# Designing a minibinder against a Sphingobacterium universal stress protein

The target was a member of the universal stress protein family from Sphingobacterium.

Target sequence: MAKATRVLIPSDFTIDSLFFVIESIEQSKAEQLDVILVYGNRSSTSISELLGITLEDQLHDLQSEDFLKACQMICHRYESRKLTIYADILGADNPNYLQHYLKGARIDEVKIPADYQFEKRTRHFFDVAQALLHLKSRAKHIPIVERAGISKTGSNVLADLFFNKKWYVNY

Starting binder sequence: GEKLTEKEVLEDLEELSKLFINRYKDRIKEKGLSPEKIKKKLKKAFKVLLKENGLDFDSSEGARELYEEFVEKMKEKIKKLQ

Modelled complex:
Amino acid sequence: MAKATRVLIPSDFTIDSLFFVIESIEQSKAEQLDVILVYGNRSSTSISELLGITLEDQLHDLQSEDFLKACQMICHRYESRKLTIYADILGADNPNYLQHYLKGARIDEVKIPADYQFEKRTRHFFDVAQALLHLKSRAKHIPIVERAGISKTGSNVLADLFFNKKWYVNY
Amino acid sequence: GEKLTEKEVLEDLEELSKLFINRYKDRIKEKGLSPEKIKKKLKKAFKVLLKENGLDFDSSEGARELYEEFVEKMKEKIKKLQ
Repeated sequence: MAKATRVLIPSDFTIDSLFFVIESIEQSKAEQLDVILVYGNRSSTSISELLGITLEDQLHDLQSEDFLKACQMICHRYESRKLTIYADILGADNPNYLQHYLKGARIDEVKIPADYQFEKRTRHFFDVAQALLHLKSRAKHIPIVERAGISKTGSNVLADLFFNKKWYVNY
Repeated sequence: GEKLTEKEVLEDLEELSKLFINRYKDRIKEKGLSPEKIKKKLKKAFKVLLKENGLDFDSSEGARELYEEFVEKMKEKIKKLQ
């Protein structure tokens, strides 16, 4: 049984960001893929516990129905790869936190889009991609892969999935 | 990071309260929280957020005034959940 390659991709949970997810899948040689999309949001753990706010509550607030449908359509397109897309929120950006996260989540690869500006969706947003690049400069053997070139594959696939929807042009 | 002002701390509370109210919606069927319990939890949260920023609710008239305005907004939102 082939083991799934676990790929972490920094995300703002927008449909536009899914171009890079598709490009990452298309360029991967792995037979089975788990994609972990992570949004950075510093939060007080004590306040979340006091108010009973869960990770699921936060993800529900950040992930629109259209985003989730897009993720489902991507998983269906790559069903032969047994693709699963997970979402998570990172609560801190310090190197120790990030290193433990990468190890605990058994991340094999980190893929960071070139020249993509992440959307700030919360008051305490932090750029996970920049935090991981900073970790790379201070810690050896971190599996970070930056995409160097620009490909239209992800854009074309995403357009094909939503070919009657005007969200690329008119929304 | 940077220390927040009393107003900025309230803005953090406002963002968190939206998530809290959405959670409360799911609990209405189970009748788990009253408006008074919600106000108590939000007041506690505000006091904790102020302390994390080196501020104190009980010694600041400004913080208390900001909280009172916030509570009035929340009462209206909670009513609309009915």

All structures and effects on binding described here were computed rather than measured, and they may be mistaken.

Mutant 1. With L19Q in the binder's helix 1 and L42W in helix 2, the design ranked worse than the start. One leucine had become polar and the other much bulkier. Neither design could be placed on the target with confidence, so no contacts explained the difference, and both mutations were dropped.

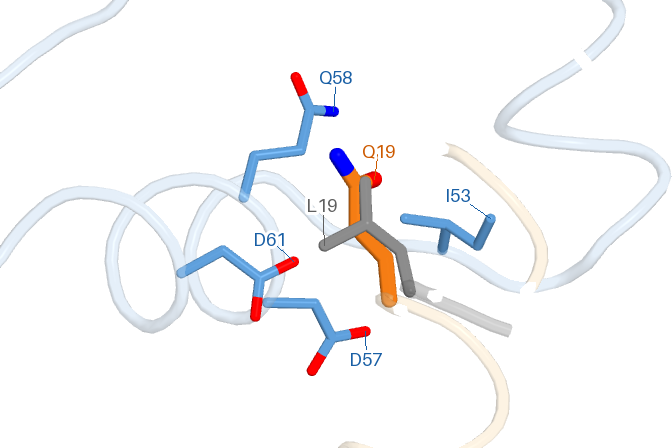
L19Q is shown with target Ile53, Asp57, Gln58 and Asp61, with the old side chain gray, the new one orange and target residues blue. Each close-up shows one of several predicted models, with close polar atoms joined by dashes; a bond that most other predictions lack is treated as absent in the text.

Mutant 2. E11I, D12N and N22A, all in helix 1, together scored below the starting design. They removed two negative charges and an amide, but the binding mode remained too uncertain to show why this mattered. The start remained the best design so far.

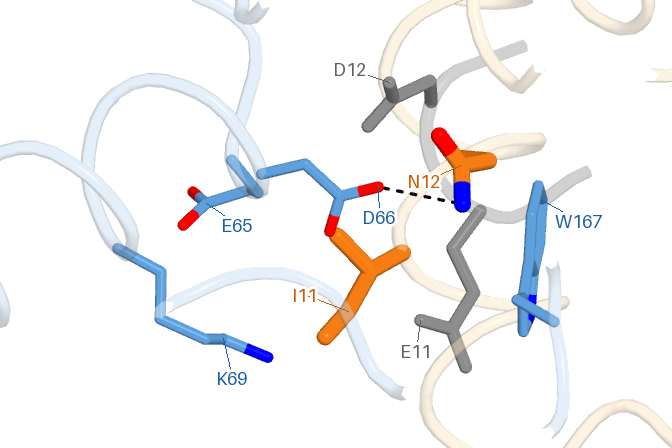
D12N and E11I are shown with target Glu65, Asp66, Lys69 and Trp167, with the old binder laid onto the new pose.

Mutant 3. When D12N was paired with E15R, predicted binding was reduced, and the pair was discarded. Helix 1 had again become less acidic, which may have been unfavorable, although there was still no reliable structure to support that reading.

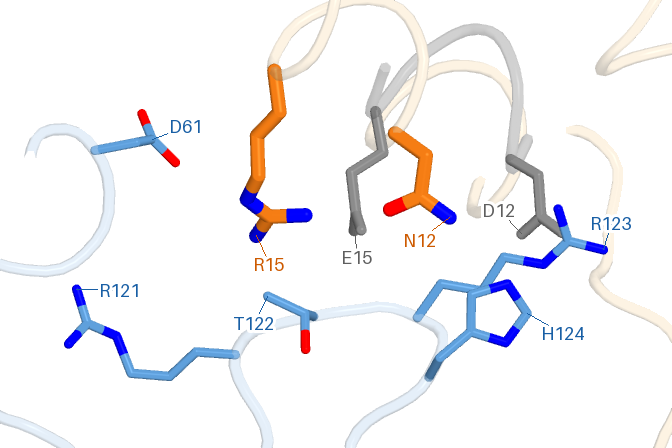
E15R and D12N appear with target Asp61, Arg121, Thr122, Arg123 and His124.

Mutant 4. The single mutation R23K in helix 1 ranked better and was carried forward. The binder now had a defined position, in which its Lys23 lay against target Asp57, formed a salt bridge with it and hydrogen-bonded to the backbone of target Gly52. Arginine is also positively charged, so the shorter reach and smaller tip of lysine probably fitted this spot more easily.

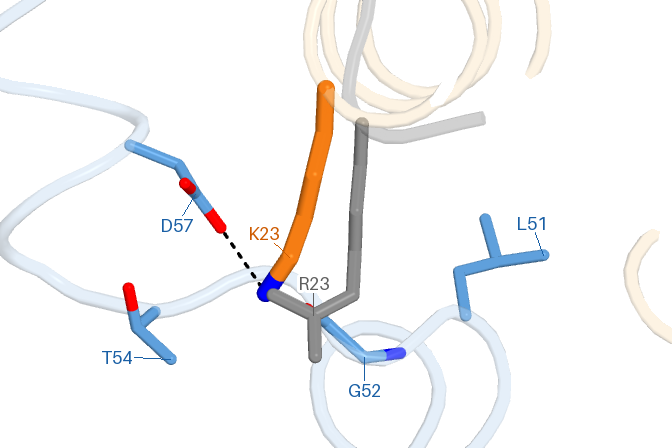
R23K is shown with target Leu51, Gly52, Thr54 and Asp57.

Mutant 5. E11F and Y24F in helix 1 were predicted to be severely damaging and were not kept. Beforehand, binder Glu11 had rested against target Arg123 in a salt bridge, while binder Tyr24 only grazed target Leu51 and Gly52. The mutant had no dependable binding mode. Phenylalanine cannot form a salt bridge, making E11F a plausible cause, but neither mutation was tested alone.

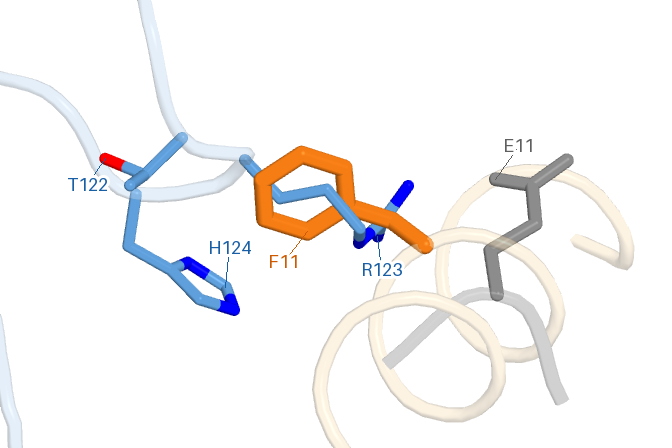
E11F is shown with target Thr122, Arg123 and His124, with the mutant laid onto the earlier design's pose.

Mutant 6. L19I in helix 1 and V48L in helix 2 improved predicted binding, and both joined R23K. Binder Leu19 had contacted target Ile53 and Asp61, and Ile19 kept these partners while adding Asp57. Binder Leu48 lay against target Ile47, as the valine had. These conservative changes may have refined the fit, though their separate contributions were unknown.

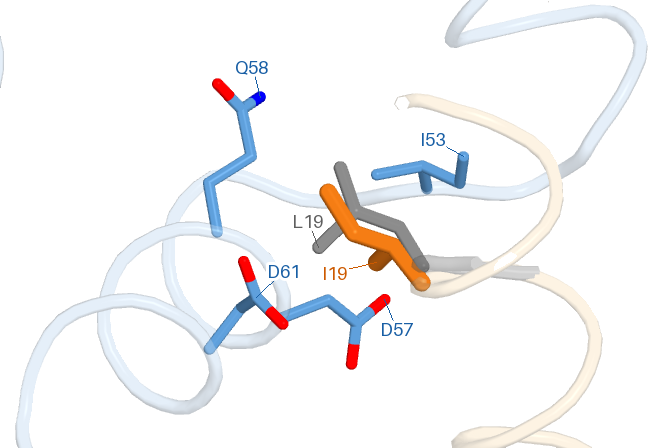
L19I appears with target Ile53, Asp57, Gln58 and Asp61.

Mutant 7. L13M and Y24N in helix 1, with K40E in helix 2, made a design that was far superior by the score, and all three were retained. Binder positions 13 and 40 had no consistent target contact before or after, and Asn24 gave up the tyrosine's faint touch on target Leu51 and Gly52. Elsewhere, binder Lys23 gained contact with target Ile53, and binder Leu48 with target Ser46. Binder Leu16 left target Ile53, and backbone-involving hydrogen bonds from binder Glu8 to target Arg123 and from binder Lys41 to target Leu50 disappeared. These shifts did not explain so large a gain, which may have come indirectly from how the helices sat.

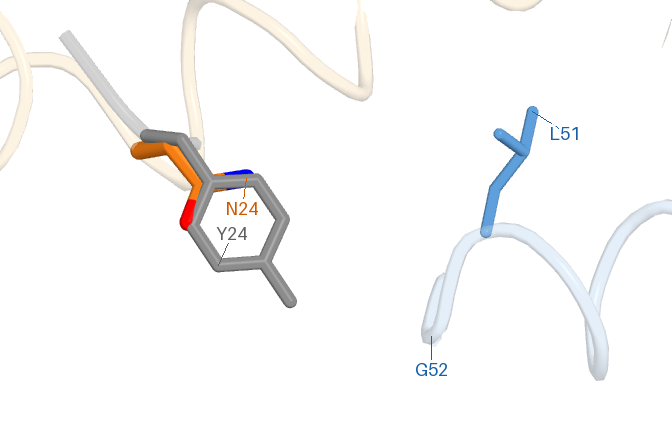
Y24N is shown with target Leu51 and Gly52.

Mutant 8. L42Q alone, in helix 2, scored far below the best design so far and was dropped. Binder Leu42 had only brushed target Leu51. Gln42 made no lasting contact, and binder Lys23 also lost its packing against target Ile53. Such a large penalty for so light a contact suggested that the leucine also supported the binder's own hydrophobic packing, a job poorly suited to a polar amide.

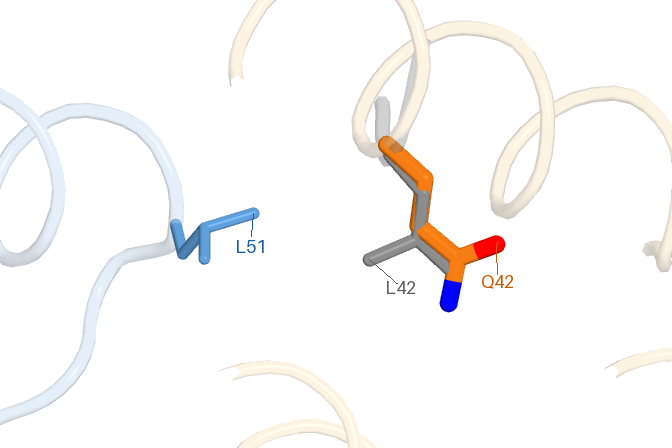
L42Q is shown with target Leu51.

Mutant 9. The helix 1 combination of E8Q, E11Q and I19K was inferior by the score and was set aside. Binder position 8 still just reached target Arg123, while binder Gln11 kept its packing there but traded the salt bridge for a hydrogen bond. Binder Lys19 formed a salt bridge with target Asp61 in place of the isoleucine's packing against target Ile53, Asp57 and Asp61. Among other shifts, binder Glu15 gained a salt bridge to target Arg123 but lost its hydrogen bond to that residue's backbone and its contact with target Thr122. The new charge pairs apparently did not repay what was lost.

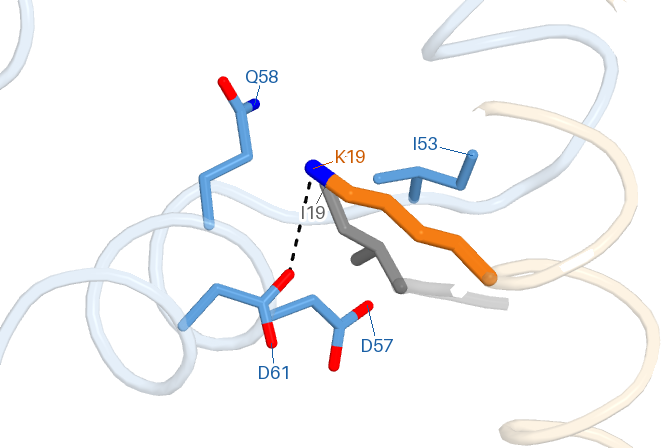
I19K appears with target Ile53, Asp57, Gln58 and Asp61.

Mutant 10. After L49H in helix 2 and E61K in helix 3, predicted binding was essentially unchanged. Binder His49 sat against target Ile47 as the leucine had, so its ring seemed an adequate packing surface. Binder position 61 had no regular target contact with either charge. Binder Leu16 regained contact with target Ile53, but the best design so far stayed the same.

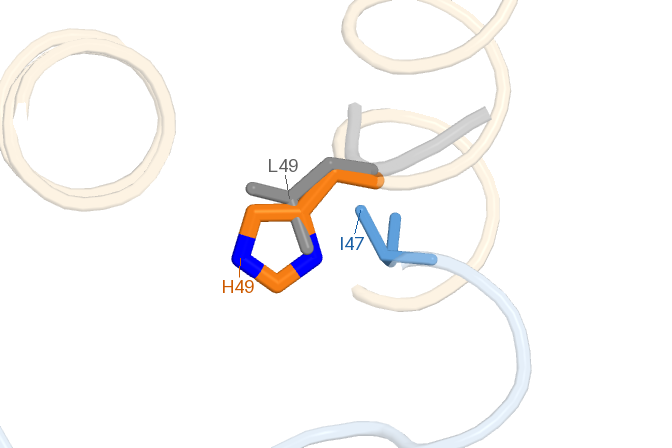
L49H is shown with target Ile47.

Mutant 11. A45V in helix 2 ranked far worse and was discarded. Both alanine and valine contacted target Leu51, but with valine, binder Leu48 came away from target Ser46 and Ile47, and binder Lys23 from target Ile53. New contacts formed from binder Lys41 to target Leu50 and Leu51, and from binder Leu16 to target Ile53. The two extra methyl groups probably acted as a wedge where the helices approached closely.

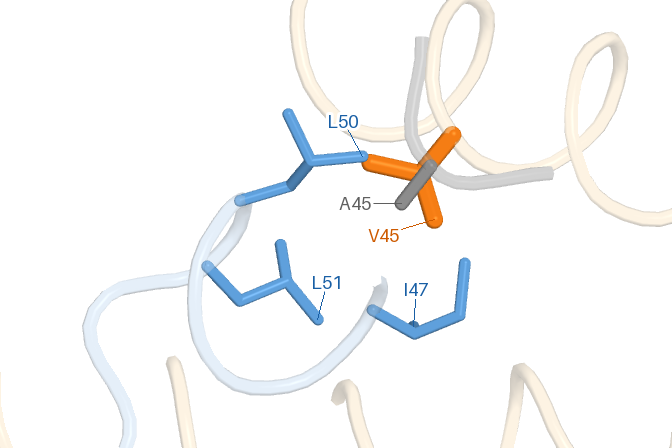
A45V is shown with target Ile47, Leu50 and Leu51.

Mutant 12. E8Y in helix 1, with K44F and L48Y in helix 2, greatly reduced predicted binding, and none was kept. Binder Tyr8 made fuller contact with target Arg123 than the glutamate had, and binder Phe44 took over the lysine's place against target Leu50. Binder Tyr48 kept target Ile47 but exchanged Ser46 for Leu50, while binder Glu52 lost its hydrogen bond to target Ser44. Every ring found a partner, yet their combined bulk may have displaced helix 2.

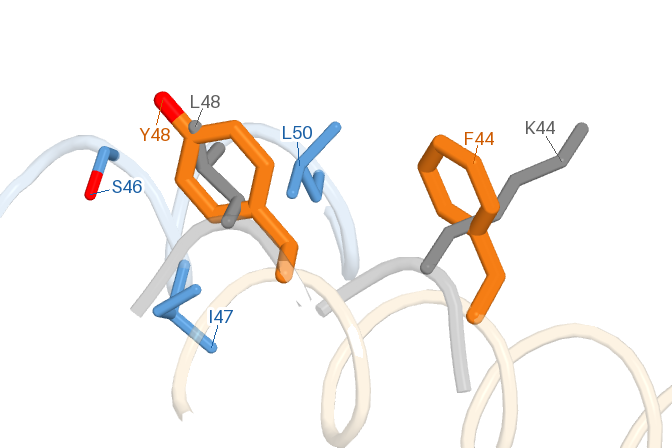
L48Y and K44F appear with target Ser46, Ile47 and Leu50.

Mutant 13. The mutant carrying I19K and K23S in helix 1 was far inferior by the score and was dropped. Binder Lys19 contacted only target Ile53, giving up Asp57 and Asp61. Binder Ser23 hydrogen-bonded to target Asp57 but lacked the lysine's salt bridge, its packing and its bond to the backbone of target Gly52. Binder Glu15 also lost its hold on target Thr122 and Arg123. New hydrogen bonds from binder Asn24 and Lys41 to the target backbone evidently did not compensate. A short, neutral serine seemed a poor substitute, although I19K could have shared the blame.

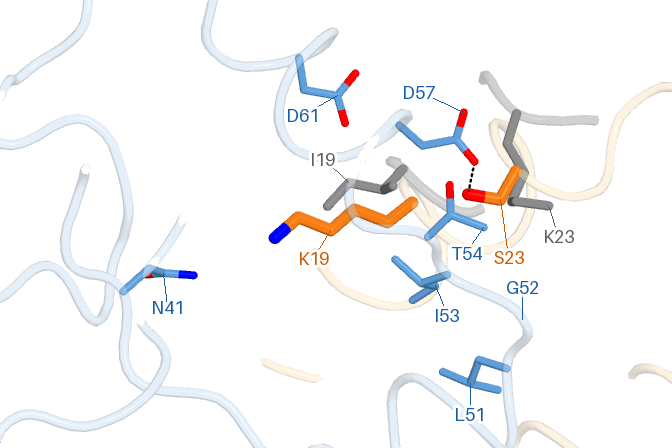
K23S and I19K are shown with target Asn41, Leu51, Gly52, Ile53, Thr54, Asp57 and Asp61.

Mutant 14. D12E in helix 1, with L42V and E52S in helix 2, was predicted to be highly damaging, and the set was rejected. Binder Glu12 preserved the aspartate's contacts, including the salt bridge to target Arg123 and the hydrogen bond to target His124. Binder Val42 no longer reached target Leu51, and binder Ser52 lost the glutamate's hydrogen bonds to target Ser44 and Ser46. The two shortened side chains were therefore the likelier causes, though neither was isolated.

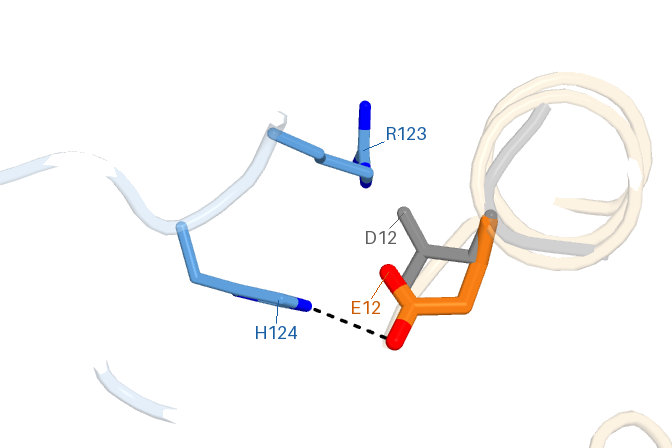
D12E is shown with target Arg123 and His124.

Mutant 15. K7E in helix 1 was predicted to be tolerated, ranking about level with the best design so far. Neither side chain made a persistent target contact, which probably explained why reversing the charge mattered so little. It was not carried forward.

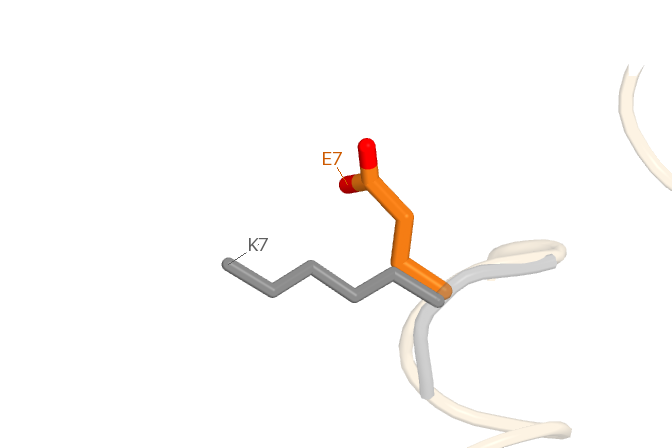
K7E is shown with no target residue close enough to be drawn.

The best design overall was mutant 7, which carried L13M, L19I, R23K, Y24N, K40E and V48L. It ranked far better than the start, and its interface was predicted with confidence.

Final binder sequence: GEKLTEKEVLEDMEELSKIFINKNKDRIKEKGLSPEKIKEKLKKAFKLLLKENGLDFDSSEGARELYEEFVEKMKEKIKKLQ

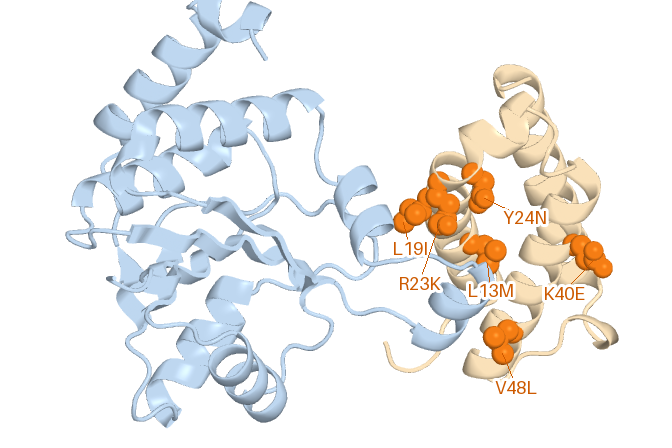
The whole final complex is shown with the target pale blue, the binder pale orange and the side chains that differ from the start as orange spheres.

The predictions favored a binder that covered the target's hydrophobic patch and anchored itself through nearby polar groups. In binder helix 1, acidic Glu11, Asp12 and Glu15 met the target loop from Thr122 to His124, and binder Lys18 paired with target Asp61. Lysine at binder position 23, engaging target Gly52, Ile53 and Asp57, was the only gain traced to a single mutation. Isoleucine suited binder position 19, where every mutant with glutamine or lysine ranked worse, always alongside other mutations.

Binder Leu16, Phe20, Ala45, Leu48 and Leu49 supplied nonpolar surface for target Ile47 and Leu51, while binder Lys44 lay against target Leu50. In helix 2, the predictions favored a small alanine at 45, leucine at 42 despite its slight contact, and probably a glutamate at 52 to reach target Ser44 and Ser46. They tolerated histidine at binder position 49 and charge reversals at 7 and 61. They argued against valine at 45 and glutamine at 42 and, less directly, against stripping the acids from helix 1, shortening Lys23 or adding several aromatic rings to the interface at once.